# A nanobody against the STAS domain of a sulfate transporter

The target is the STAS domain of high affinity sulfate transporter 1 from Stylosanthes hamata.

Target sequence: QYPKAAQIPGMLIIRVDSAIYFSNSNYIKERILRWLIDEGAQRTESELPEIQHLITEMSPVPDIDTSGIHAFEELYKTLQKREVQLILANPGPVVIEKLHASKLTELIGEDKIFLTVADAVATY

Starting nanobody: QVQLQESGGGLVQAGGSLRLSCAASGYTSSIFATGWYRQAPGKEREFVAAILDDGFTVYADSVKGRFTISRDNAKNTVYLQMNSLKPEDTAVYYCAAIARVGGRTTYYWGQGTQVTVSS

Residues are numbered sequentially along each chain, not by an antibody convention. The structures are predictions, and every statement about binding is computed from them rather than measured.

The site on the target is mostly helical. One stretch, from N26 to T44, presents the hydrophobic L33 and I37 among charged residues such as K29, E30 and R34. Another supplies the basic K81 and R82, while loops contribute the acidic E50 and E83. Each step makes one or more substitutions in the best design so far and is compared with that design.

## CDR2 against the helical face

Step 1. The V58N variant is predicted to be a far weaker binder than the starting design. The binder's V58, in CDR2, rests against target E30 and R34, whose side chains offer nonpolar stems beneath their charged tips. Asparagine is close to valine in size but polar, which may suit that surface poorly. The variant cannot be placed reliably on the target.

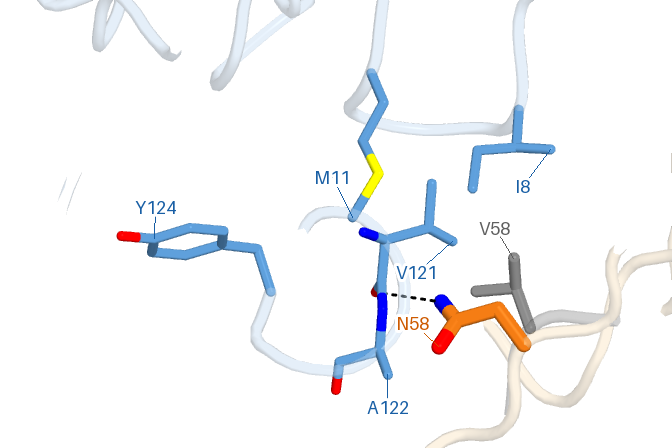
V58N, with the old binder laid onto the new pose, shows the old side chain in gray, the new one in orange and target I8, M11, V121, A122 and Y124 in blue. In every panel, a dashed line is a polar contact in that particular model; the text counts only contacts that most of the models share.

Step 2. In the model, V58R appears strongly unfavorable to binding. Arginine could in principle pair with target E30, but it also brings bulk and positive charge next to target R34. No dependable binding mode emerges, so crowding and repulsion are only possible explanations. V58 stays.

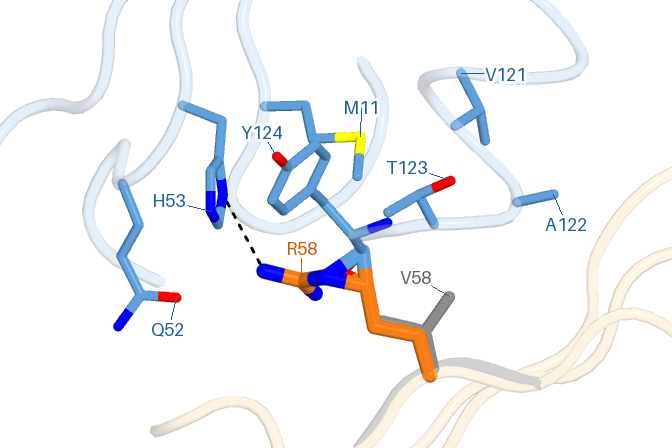
V58R is shown with the old binder laid onto the new pose, near target M11, Q52, H53 and V121 to Y124.

## CDR3 at the acidic loop

Step 3. For this binder, T105N is predicted to hinder binding. The binder's T105, in CDR3, hydrogen bonds to target E50 through both its backbone and its side chain. Trading the hydroxyl for a longer amide leaves the complex uncertain in this design, and there are no trustworthy new contacts to say why.

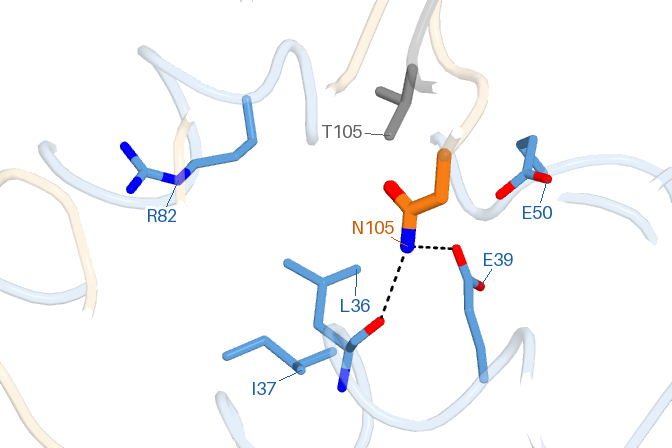
T105N is shown with target L36, I37, E39, E50 and R82.

Step 4. Computed binding with T105F worsens sharply. A phenyl ring cannot replace threonine's side-chain hydrogen bond to target E50, and it needs much more room. Either could matter, but the modelled arrangement is too doubtful to tell. The starting sequence remains the best design so far.

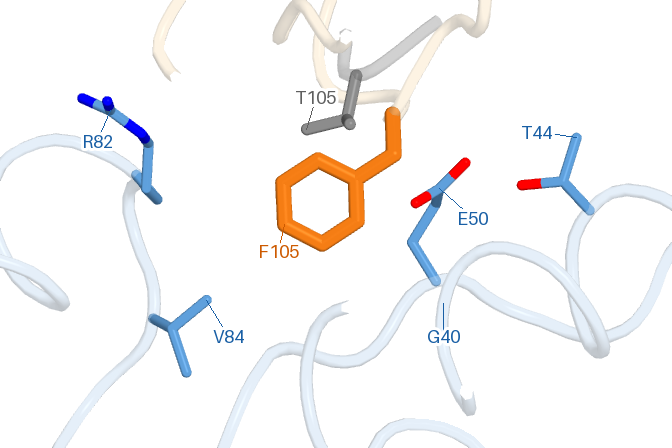
T105F is shown with target G40, T44, E50, R82 and V84.

## CDR1 and CDR2 across the helices

Step 5. The variant with A33D and F56Y is predicted to be a stronger binder than the starting design. In CDR1, A33 has no lasting contact with the target, whereas D33 forms a salt bridge with target R82. In CDR2, Y56 keeps phenylalanine's packing against target K29, E30 and L33, and also touches and hydrogen bonds to target N26.

Elsewhere, the binder's framework Y37 meets target A41, the binder's I98 leaves target I37, and its Y107 loses contact with target G40 and a hydrogen bond to the I37 backbone. Both substitutions are carried forward, though this step alone cannot divide the credit.

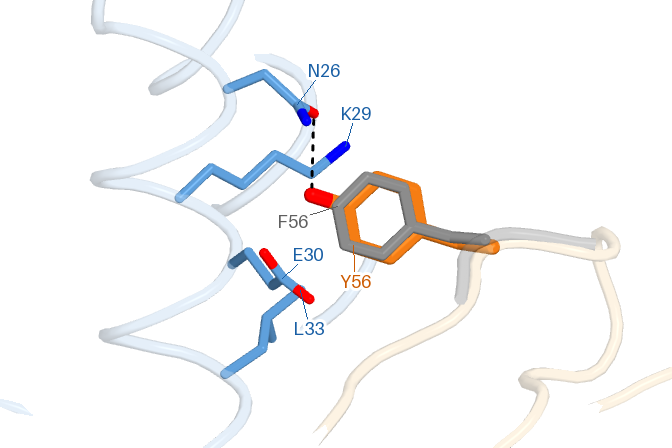
F56Y is shown with target N26, K29, E30 and L33.

Step 6. The reversal Y56F seems slightly favorable to predicted binding. The contacts with target N26 disappear, while the ring still lies against K29, E30 and L33. A hydrogen bond need not be a net gain, since its partners must give up water to form it.

This becomes the best design so far, and it differs from the start only by A33D. The earlier gain can therefore be assigned to the aspartate, probably through its pairing with target R82.

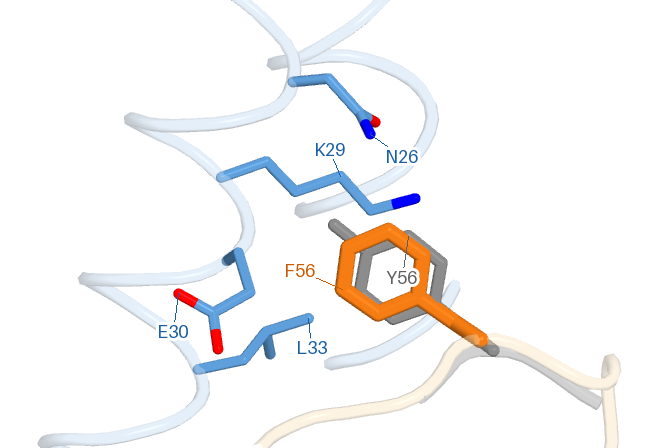
Y56F is shown with target N26, K29, E30 and L33.

## The aromatic contacts and their surroundings

Step 7. Together, D53E and Y107I hinder modelled binding. The binder's D53 packs and forms a salt bridge with target K81; the longer E53 pairs with target R82 instead. In CDR3, Y107 lies against target A41 and T44 and hydrogen bonds to the A41 backbone, whereas I107 touches only target E45.

The binder's Y37 also loses target A41, and its F47 and V58 lose target I37. Its D33 and L52 now reach I37, and L52 meets target R82 as well. With so much rearranged, neither substitution can be blamed alone, and neither is kept.

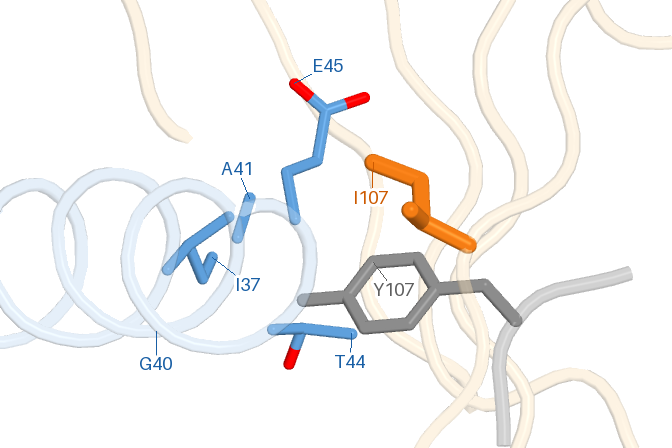
Y107I is shown with target I37, G40, A41, T44 and E45.

Step 8. Predicted binding with Y107S worsens greatly. Serine retains a hydroxyl, but is probably too short to reach the backbone of target A41 and has no ring to cover A41 and T44. The model finds no convincing placement for this variant, which suggests that the tyrosine helps anchor CDR3.

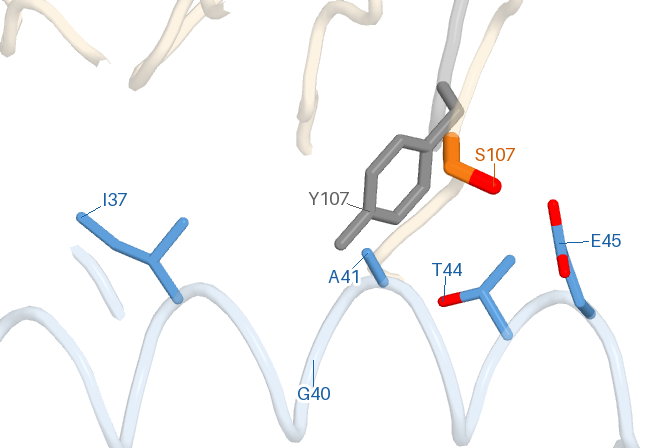
Y107S is shown with target I37, G40, A41, T44 and E45.

Step 9. The T34I variant is predicted to bind about as well as the best design so far. Neither side chain at this CDR1 position makes a persistent target contact, which fits the result. The binder's V58 loses its contact with target E30 at no evident cost. T34 is retained.

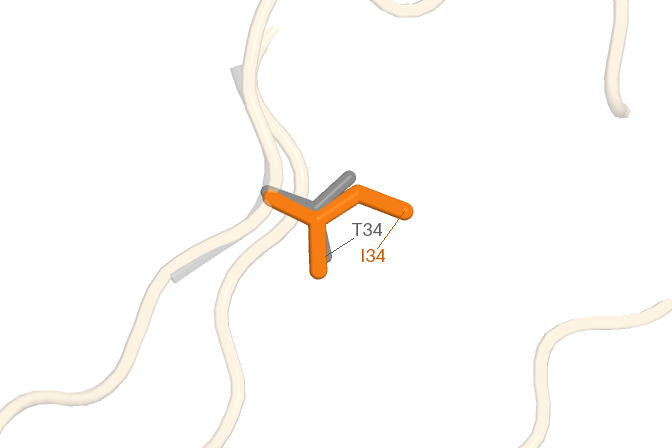
T34I is shown with no target residue close enough to be drawn.

Step 10. F56H appears highly unfavorable to computed binding. The binder's F56 covers target L33 and the neighboring K29 and E30. Histidine is smaller and more polar, and the complex becomes poorly defined with it. Since tyrosine costs only a little in this same background, the patch seems to prefer a larger, more hydrophobic ring. F56 stays.

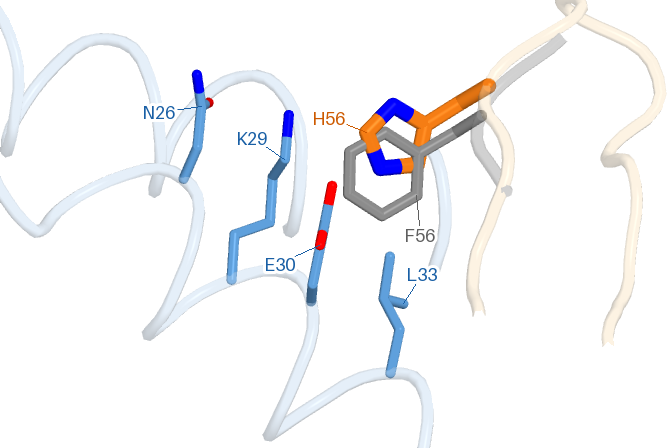
F56H is shown with target N26, K29, E30 and L33.

## CDR3 and the charged edge of the site

Step 11. For this binder, V58Y with R100K is expected to hinder binding severely. In the best design so far, V58 fits against target E30, R34 and I37, while R100 in CDR3 forms salt bridges with target E50 and E83. Tyrosine may be too bulky, and lysine may span the acids less well. The variant has no reliable bound structure, the effects cannot be separated, and both substitutions are dropped.

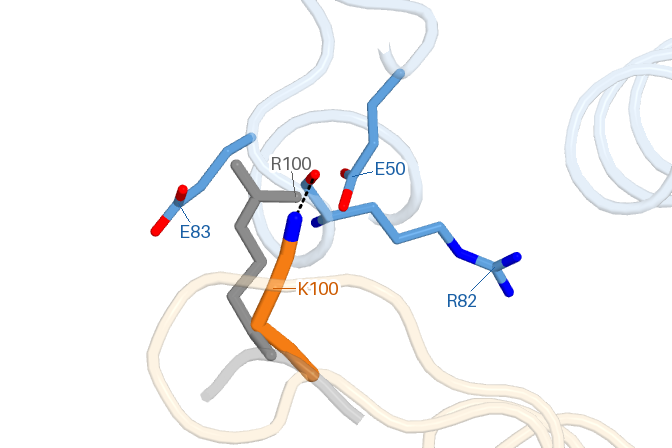
R100K is shown with target E50, R82 and E83.

Step 12. Predicted binding with T105N, now made alongside D33, improves. The binder's N105 keeps the backbone hydrogen bond to target E50 and packs against that residue in place of threonine's side-chain hydrogen bond. The binder's L52 also gains contact with target R82. N105 is carried forward.

The same substitution is unfavorable in step 3, and the backgrounds differ only by A33D. Perhaps the salt bridge to target R82 steadies an arrangement in which asparagine fits. A result at one position can depend on the rest of the design.

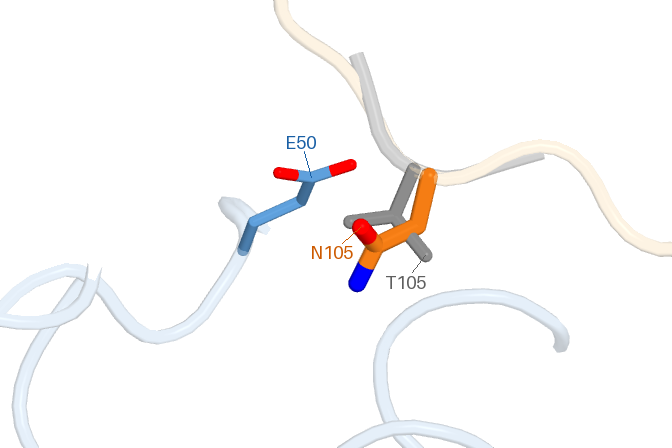
T105N is shown beside target E50.

Step 13. The R104Y variant is essentially no different from the best design so far in computed binding. Arginine and tyrosine alike only graze target E50, so the charge at this CDR3 position probably contributes little. The binder's L52 loses target R82 without a clear penalty. R104 is retained.

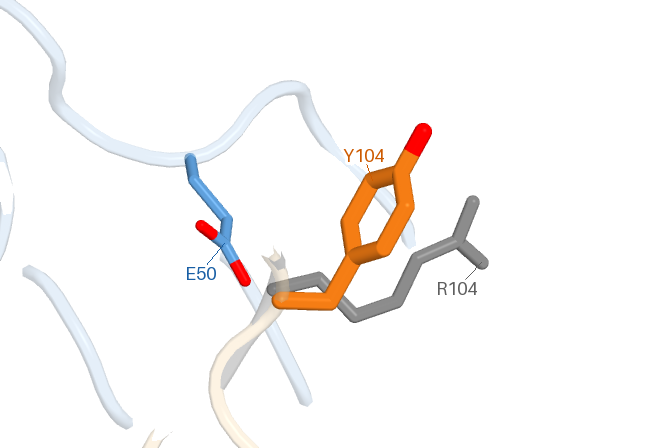
R104Y is shown beside target E50.

Step 14. Placed together in the best design so far, I98A and N105T seem unfavorable to predicted binding. Neither I98 nor A98 in CDR3 holds a steady target contact. The binder's T105 keeps the backbone hydrogen bond to target E50 but lacks asparagine's packing.

The binder's L52 and V58 lose target R82 and I37, respectively, while its R45 gains a salt bridge to target E45 and its Y59 a backbone hydrogen bond to target R34. The decline is consistent with undoing step 12, though I98A may contribute. Neither is kept.

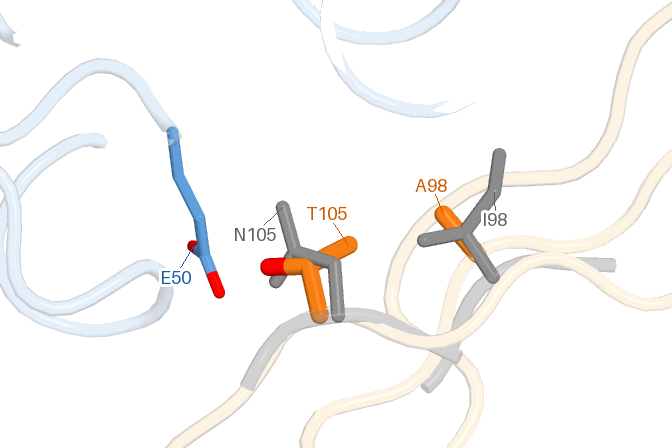
N105T and I98A are shown with target E50.

Step 15. The pair D33E and R100K hinders binding in the model. The binder's E33 still pairs with target R82 and now touches target I37. Its K100 keeps the salt bridge to target E50 and the packing on E83, and adds packing on target R82 and a hydrogen bond to its backbone, but the salt bridge to E83 is gone.

The binder's R45 also pairs with target E45, its D53 packs against target K81, and its L52 leaves R82. Arginine's broad guanidinium group may engage both acids better than lysine's amine, although R100K is never tested alone. D33 and R100 stay.

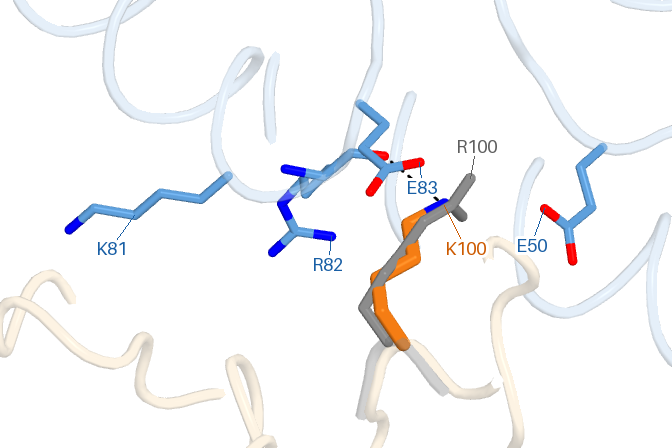
R100K is shown with target E50, K81, R82 and E83.

## Packing around CDR1 and CDR2

Step 16. Modelled binding with T34I and F56Y worsens markedly. The binder's position 34 still has no steady target contact. Its Y56 hydrogen bonds to target N26 and lies against K29 and L33, but no longer E30. Packing is also lost between binder V58 and target I37, and between binder N105 and target E50, while the binder's R45 and Y107 gain target E45 and G40, respectively.

Separately, in the earlier background, T34I is neutral and tyrosine only slightly worse. The contacts do not fully explain so large a combined loss. Both are set aside.

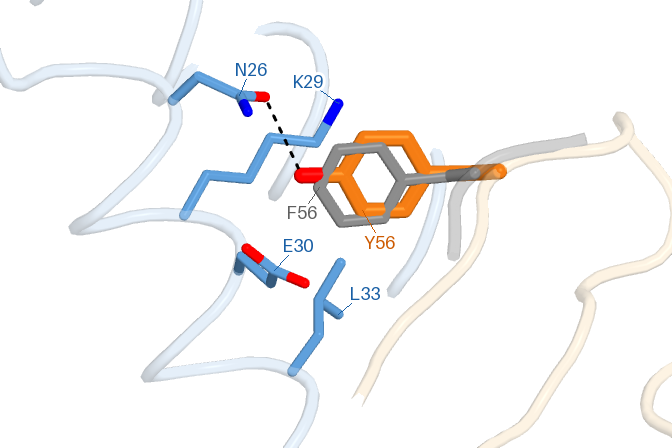
F56Y is shown with target N26, K29, E30 and L33.

Step 17. The variant with F32V and L52Y is predicted to be a far weaker binder than the best design so far. The binder's F32 and L52 both lie against target R82, and F32 also makes a backbone hydrogen bond to it. Shrinking one side chain while enlarging the other may spoil the fit around that arginine, but the new complex is too uncertain to confirm this. Neither is kept.

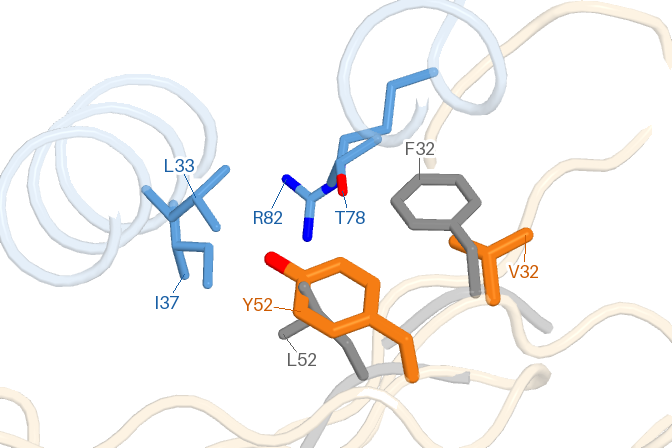
L52Y and F32V are shown with target L33, I37, T78 and R82.

## The interface as a whole

The best design overall comes from step 12 and carries A33D and T105N. It is predicted to bind far better than the start, and its interface is modelled with confidence.

Final sequence: QVQLQESGGGLVQAGGSLRLSCAASGYTSSIFDTGWYRQAPGKEREFVAAILDDGFTVYADSVKGRFTISRDNAKNTVYLQMNSLKPEDTAVYYCAAIARVGGRNTYYWGQGTQVTVSS

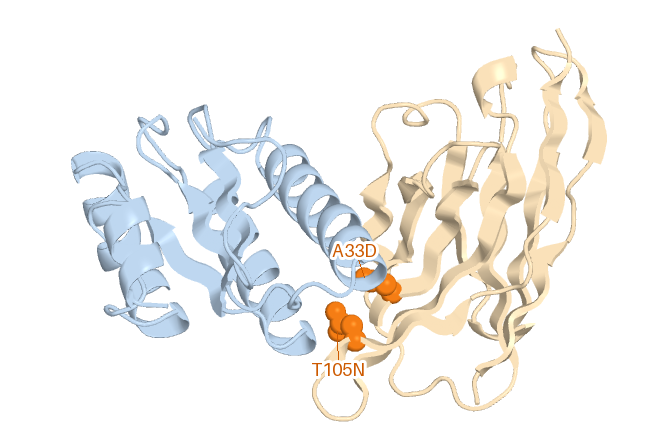
The whole final complex shows the target in pale blue and the binder in pale orange, with the side chains from A33D and T105N as orange spheres.

At the charged edge of the site, the predictions favor complementary side chains: aspartate at binder position 33 for target R82, aspartate at 53 for target K81, and arginine at 100 for target E50 and E83. The binder's F32 and L52 supply nonpolar packing around R82. Asparagine is preferred at binder position 105, against target E50, provided D33 is present.

Along the helical face, they favor phenylalanine at binder position 56 over target L33, a compact valine at 58 against target E30, L33, R34 and I37, and tyrosine at 107 against target A41 and T44. The binder's Y37, F47, Y59 and K64 also contact this face, though no step varies them.

The predictions argue against polar or charged replacements at binder position 58, histidine at 56, phenylalanine at 105 and serine at 107. They also counsel caution with swaps that preserve charge but alter reach, and with combining substitutions that seem nearly harmless alone.